Side-chain edits in an antibody Fv against a GYD domain-containing protein

The target, a GYD domain-containing protein from Pseudomonadota: MAKYVLLANWTDQGARNAKDTVTRGRAVQELFASLGVNAREFFWTMGQYDAVLIIDAPDDETVMKAAVAVAAQGNLRTTTLRALSEQEMERVLSELQ

The starting Fv: VH: QVQLVQSGAEVKKPGASVKVSCKGSGYGFGINVIHWVRQAPGQRLEWIGEILIIFDIKKYNQKFKGRVTLTVDISASTAYMELSSLRSEDTAVYYCARTIYQLLGIREIWGQGTLVTVSS VL: DVVMTQSPLSLPVTPGEPASISCRSSQSLYDKGEIAIINWYLQKPGQSPQLLIYGDSVRESGVPDRFSGSGSGTDFTLKISRVEAEDVGVYYCMQRTTSSSTFGQGTKVEIK

The predicted pose of the binder on its target:
Amino acid sequence: MAKYVLLANWTDQGARNAKDTVTRGRAVQELFASLGVNAREFFWTMGQYDAVLIIDAPDDETVMKAAVAVAAQGNLRTTTLRALSEQEMERVLSELQ
Amino acid sequence: QVQLVQSGAEVKKPGASVKVSCKGSGYGFGINVIHWVRQAPGQRLEWIGEILIIFDIKKYNQKFKGRVTLTVDISASTAYMELSSLRSEDTAVYYCARTIYQLLGIREIWGQGTLVTVSS
Amino acid sequence: DVVMTQSPLSLPVTPGEPASISCRSSQSLYDKGEIAIINWYLQKPGQSPQLLIYGDSVRESGVPDRFSGSGSGTDFTLKISRVEAEDVGVYYCMQRTTSSSTFGQGTKVEIK
Repeated sequence: MAKYVLLANWTDQGARNAKDTVTRGRAVQELFASLGVNAREFFWTMGQYDAVLIIDAPDDETVMKAAVAVAAQGNLRTTTLRALSEQEMERVLSELQ
Repeated sequence: QVQLVQSGAEVKKPGASVKVSCKGSGYGFGINVIHWVRQAPGQRLEWIGEILIIFDIKKYNQKFKGRVTLTVDISASTAYMELSSLRSEDTAVYYCARTIYQLLGIREIWGQGTLVTVSS
Repeated sequence: DVVMTQSPLSLPVTPGEPASISCRSSQSLYDKGEIAIINWYLQKPGQSPQLLIYGDSVRESGVPDRFSGSGSGTDFTLKISRVEAEDVGVYYCMQRTTSSSTFGQGTKVEIK
């Protein structure tokens, strides 16, 4: 499993009801389980992004399917960052001369 | 109104196959997840598998290894569960369920169930 | 494979009283890197199952607020703050992972 960060914004449809926005992370977690993706953390954020998701996924293709699947629901759009764990970064740095 | 209507009861002999249909209504069938669950008489619910329709991603309970096939005809808004090499212990009510991801969370709609009887 | 253990298996209740159902997962304690999700279902007599709680604690639309889900790790609880006659039936927990879903044995709730 590799680490990814999804930077999310609500679509106009997604923005219309603030009451239950805290529960959206749980709904995304359920959808992503169908894709083989663990949605570990869901944060509401200030600034240019509305939310941030921390996810584990087996590969880039799976993350792309997750991004498409959540976008197809019409409530979110995402930008994806591949993130390195401490172990992965230590491995990268171990090759530094 | 979103509904799921399943095919009618079936009686089968051991070794045969059965294909249960699950017809949805309303828009958005192609972006939903369809789950299949069965319940033998007097027993707990048992998960069979699921299909995320948009990418045809299927997950199966390993108990059924190789005997279950999940398919979808999106144009007909119909999901199918085929169980082969039937045994008497496969006698159960088979349910489909449709998970709809809405703005405010999840709505899950269940079919009425299909009784499959396997008897020699 | 994962085993979901519910307790109690039978729960006679008096209307107006609280009720509590526990669900324990055998294996998510030791699944490295896998997140497990708990859903709760009610199957009323003669009916199809219905989702009550998803994502461990979120009520599905239309589920009364007397139902609440809580817990973490391997131990999860469904609570009914004041049982009503219409709440009778069999309650199931279900653990979802990225690979599979597994139901508990069920807890039969009935009026005593």

The site is largely helical. Target Glu30 lies between VH and VL, with Arg26, Ser34 and Leu35 nearby, and an adjoining strand presents Asn38 and Arg40. Binder residues are labelled VH or VL, unlabelled residues are the target's, and numbering runs sequentially along each chain. All structures and binding changes here are computed, not measured in the lab. Each mutant is built on and compared with the best design so far, the incumbent.

With VH V33E and VL G55Y in place, predicted binding is far weaker than for the starting design. VH Val33 only grazes Ser34, whereas the VL Gly55 backbone hydrogen-bonds to Arg26 and Glu30. The mutant cannot be placed reliably. A tyrosine may crowd that close backbone approach, but either edit could be responsible.

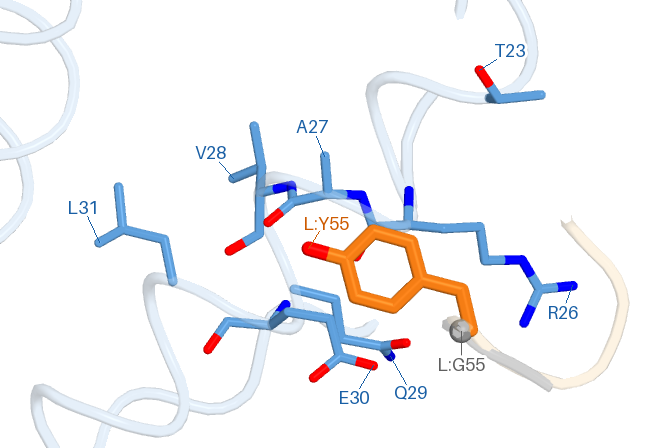
VL G55Y laid onto the earlier pose near Arg26 and Glu30, with the old side chain gray, the new orange and target residues blue. Here and below, any dashes link polar atoms that lie close in one sampled model; the text goes by what most predictions agree on, which may be fewer bonds.

The VH L52I mutant's predicted affinity falls sharply. The leucine, in CDR-H2, rests against Leu35, and the mutant has no trustworthy pose. Isoleucine is similarly hydrophobic but branches nearer the backbone, so shape probably matters here.

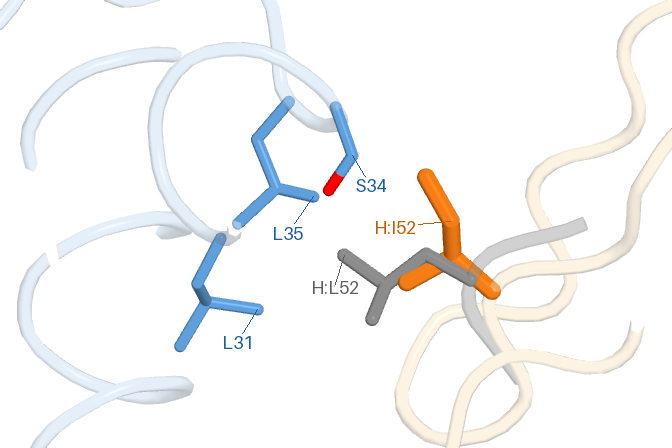
VH L52I beside Leu31, Ser34 and Leu35.

Modelled binding strength for VL I35V seems level with the incumbent, which stays. Valine still lies against Asn38 and Arg40, though the backbone hydrogen bond to Asn38 goes, as does the packing of VH Ile31 against Gln73. The smaller side chain apparently covers the strand adequately.

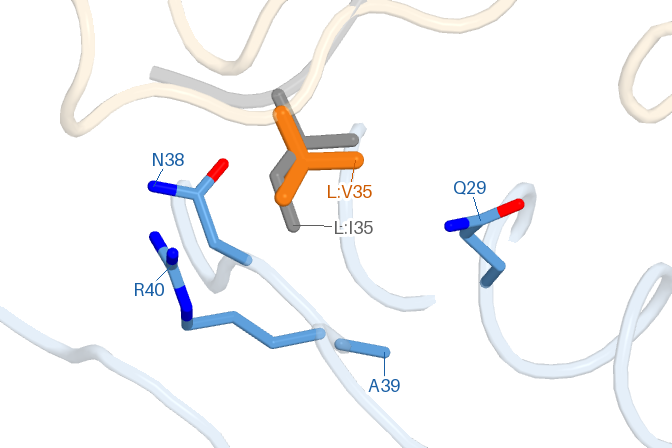
VL I35V with Gln29, Asn38, Ala39 and Arg40.

When VH K59H and VL V58E are introduced, predicted binding is weakened. Histidine keeps the lysine's contact with Ser34 but loses its hydrogen bond to the Ala33 backbone. Glutamate gives up the valine's contact with Thr23 and forms a salt bridge with Arg24, while VL Ile35 loses its bond to Asn38. The new charge pair seemingly cannot repay these losses.

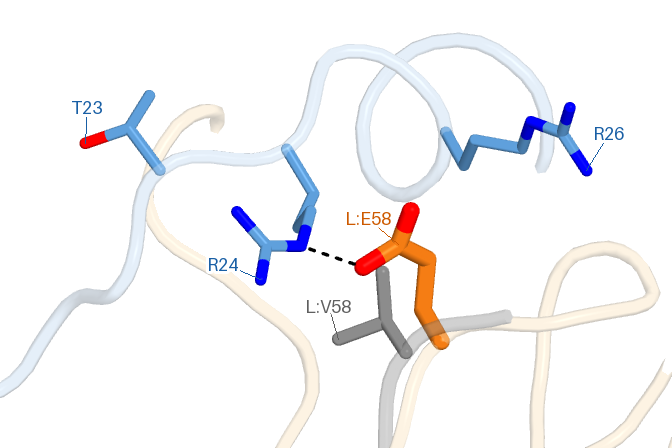
VL V58E with Thr23, Arg24 and Arg26.

According to the prediction, VL G33D with VL T98A increases binding. The aspartate, in CDR-L1, keeps the glycine's backbone hydrogen bonds to Asn38 and Arg40 and adds a salt bridge to Arg40. The alanine, in CDR-L3, stays against Gly36 and Val37 and also reaches Asn38. A firmer hold on the strand plausibly outweighs the loss of VH Ile31's contacts with Ala72 and Gln73, though neither edit can be credited alone. This mutant becomes the incumbent.

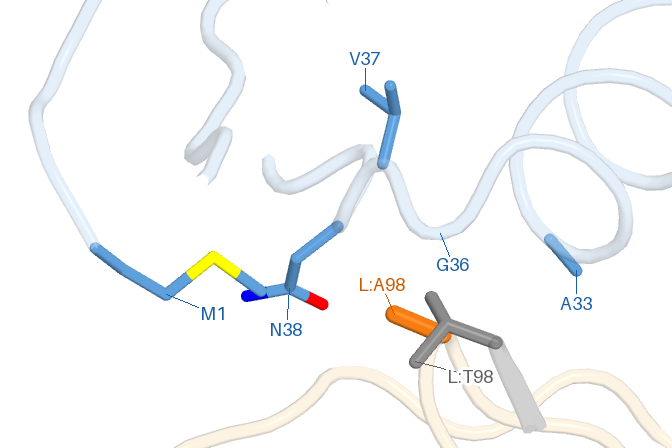
VL T98A near Gly36, Val37 and Asn38.

VH F55I with VL D56G is predicted to render the binder far less potent. The phenylalanine spans Leu35, Lys65 and Val68, and the aspartate pairs with the positive charge of Arg26. The mutant's placement is uncertain, but removing both a broad ring and a salt bridge probably loosens two anchors at once.

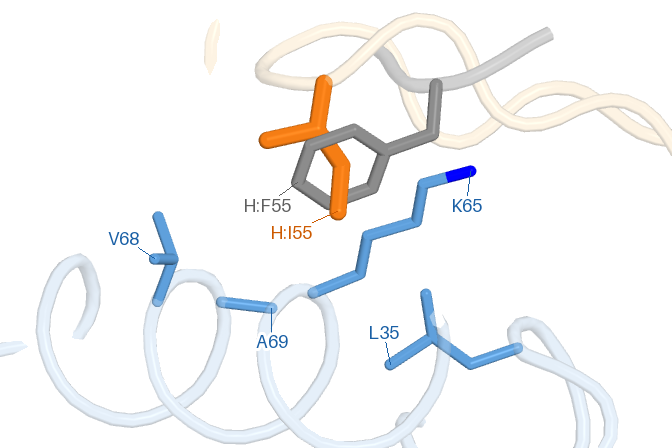
VH F55I among Leu35, Lys65, Val68 and Ala69.

With VL G55D in place, computed binding is far weaker than for the incumbent, and no dependable pose emerges. This edit isolates the glycine whose backbone bonds to Arg26 and Glu30. Repulsion from Glu30 may contribute, but lack of room would fit both this result and the earlier tyrosine.

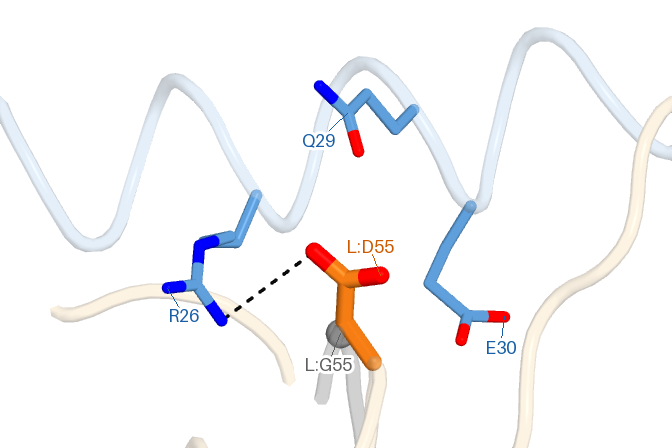
VL G55D beside Arg26, Gln29 and Glu30.

For VH F55M with VH Y101D, expected affinity drops steeply. Methionine replaces the ring on Leu35, Lys65 and Val68, and aspartate replaces the ring on Leu31. The new contacts cannot be assigned with confidence. A negative charge near Leu31 and Glu30 looks unfavorable, although the two effects cannot be separated.

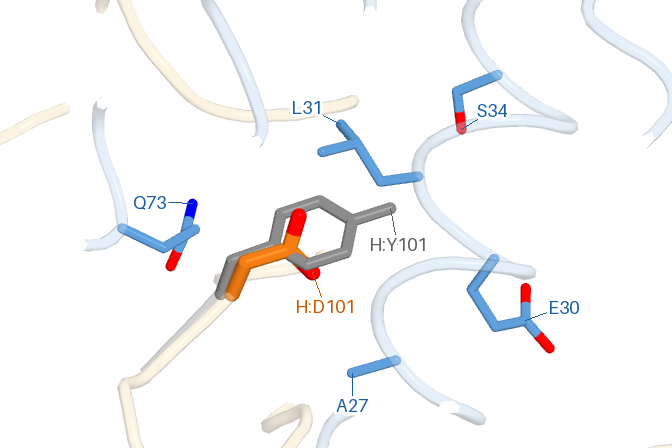
VH Y101D near Glu30, Leu31 and Gln73.

Modelled binding strength for VH Y101F seems higher than for the incumbent. The ring keeps its contact with Leu31 and now also meets Glu30, while VH Glu50 loses some packing against Ser34. Only a hydroxyl is removed, which suggests that this spot prefers a nonpolar ring. The edit is carried forward.

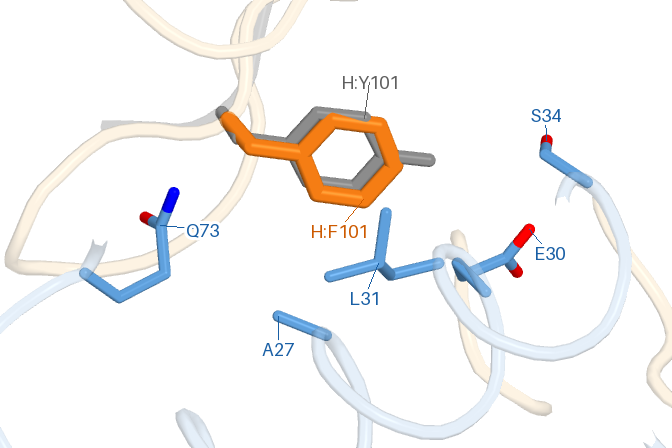
VH Y101F near Glu30, Leu31, Ser34 and Gln73.

When VH K59L and VL I37T are introduced, predicted binding is greatly weakened. Leucine touches Ser34 but cannot make the lysine's hydrogen bond to Ala33. Threonine exchanges the isoleucine's packing against Gln29 and Glu30 for a hydrogen bond to Glu30, and VL Asn39 loses its own bond to that residue. The new polar contact may therefore merely displace an old one.

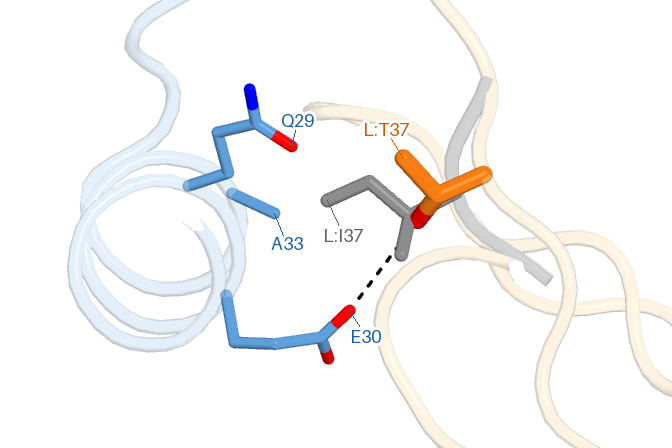
VL I37T beside Gln29, Glu30 and Ala33.

In the calculation, VL E34Q with VL I37L greatly decreases binding. VL position 34 only skims the target before and after, and leucine meets Gln29 and Glu30 as isoleucine does. Elsewhere, CDR-H3 gains contacts with Gln73 and Arg24, while VH Ile31 leaves Leu31 and Ala69, and VH Phe55 leaves Leu35. The contacts at the edited positions do not explain so large a drop.

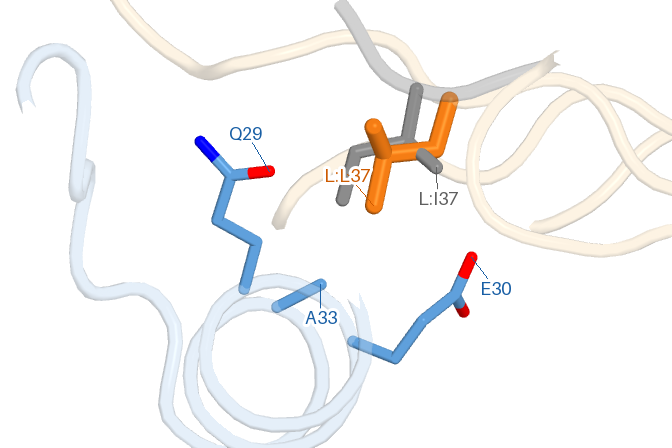
VL I37L beside Gln29, Glu30 and Ala33.

VH L103H with VH G105L is predicted to render the binder more potent. Where VH Leu103 simply leans on Gln13, histidine adds hydrogen bonds to Gln13 and Gln73. VH Gly105 scarcely reaches Ala27, whereas leucine settles against Thr23. Between them, VH Leu104 shifts from Asp20 to Arg24 and Val28 and gains a backbone hydrogen bond to Gln73. Together the edits appear to reseat CDR-H3, and this mutant becomes the incumbent.

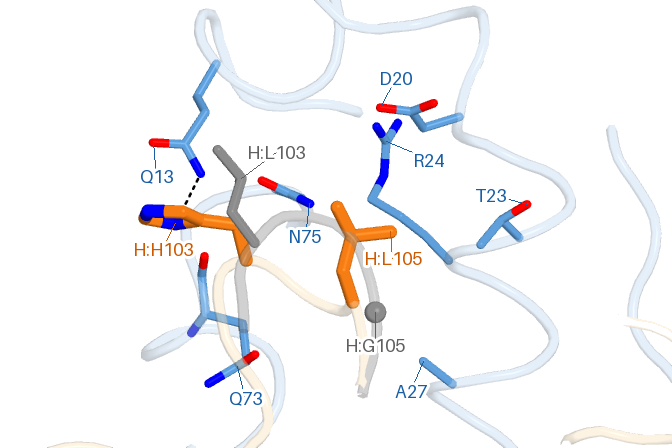
VH L103H and VH G105L with Gln13, Thr23, Arg24 and Gln73.

With VH K59F and VH L104S in place, computed binding is far weaker. Neither new residue holds a lasting contact, so the lysine's grip on Ala33 and Ser34 disappears along with the leucine's on Arg24, Val28 and Gln73. Hydrogen bonds from VH Glu50 to Ser34 and from VH His103 to Gln13 also go, suggesting that the disturbance spreads.

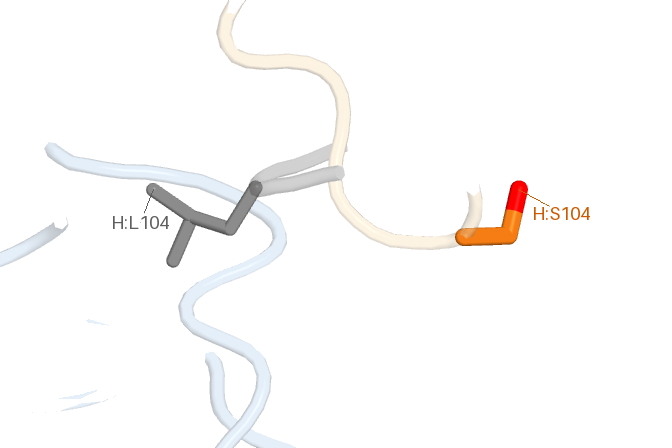
VH L104S, with the old binder laid onto the new pose and no target residue near enough to draw.

For VL I35L with VL T97I, predicted affinity decreases. Leucine keeps Arg40 and the backbone bond to Asn38 but leaves Ala39, and VL Asp33 loses its backbone bond to Asn38. VL position 97 only brushes Ala33 either way. A poorer fit along the strand is plausible, though neither edit is tested alone.

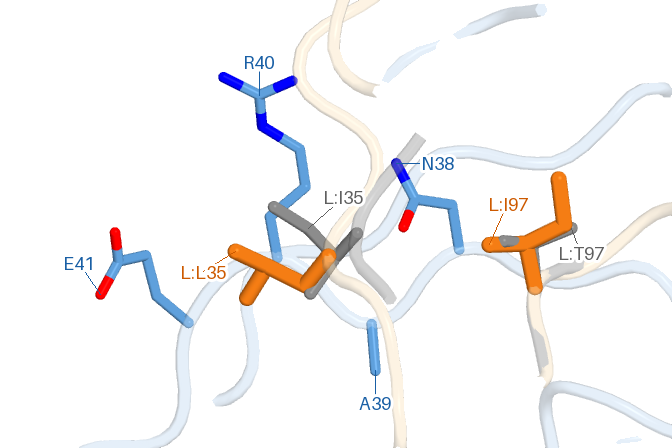
VL I35L and VL T97I with Asn38, Ala39, Arg40 and Glu41.

Modelled binding strength for VL I35V, now made on the current incumbent, again seems level, and the edit is not kept. Valine preserves the backbone bond to Asn38 and the packing against Ala39 and Arg40. Branching at the beta carbon, which it shares with isoleucine, may be what suits this position.

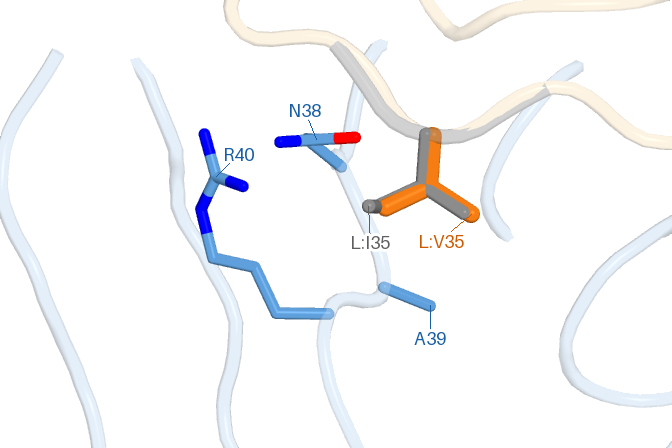
VL I35V against Asn38, Ala39 and Arg40.

The best design overall carries VH Y101F, L103H and G105L with VL G33D and T98A, and is predicted to bind far better than the start, in a confidently modelled pose.

Its sequence: VH: QVQLVQSGAEVKKPGASVKVSCKGSGYGFGINVIHWVRQAPGQRLEWIGEILIIFDIKKYNQKFKGRVTLTVDISASTAYMELSSLRSEDTAVYYCARTIFQHLLIREIWGQGTLVTVSS VL: DVVMTQSPLSLPVTPGEPASISCRSSQSLYDKDEIAIINWYLQKPGQSPQLLIYGDSVRESGVPDRFSGSGSGTDFTLKISRVEAEDVGVYYCMQRTASSSTFGQGTKVEIK

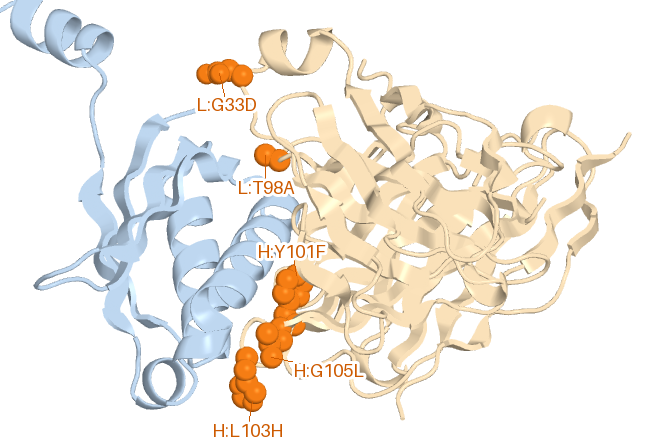
The final complex, with the target pale blue, the binder pale orange and side chains that differ from the start as orange spheres.

Against this target's helices, the predictions favor hydrophobic side chains of particular shapes: VH Leu52 on Leu35, VH Phe101 on Glu30 and Leu31 and, judging from paired edits, VH Phe55, VH Leu104 and VL Ile37. In CDR-H3 they also favor the hydrogen-bonding VH His103 together with VH Leu105. Along the strand they favor acidic VL Asp33 facing Arg40, combined with small VL Ala98, and either isoleucine or valine at VL position 35.

The favored polar network keeps VH Lys59 bonded to Ala33, VL Asp56 paired with Arg26, and VL Asn39, VL Gly55 and VL Arg96 around Glu30. The predictions argue against adding a side chain at VL position 55 and, less directly, against replacing VH Lys59 or removing the interface's aromatic rings. They also caution against treating leucine and isoleucine as interchangeable, since every mutant containing such a swap ranks lower.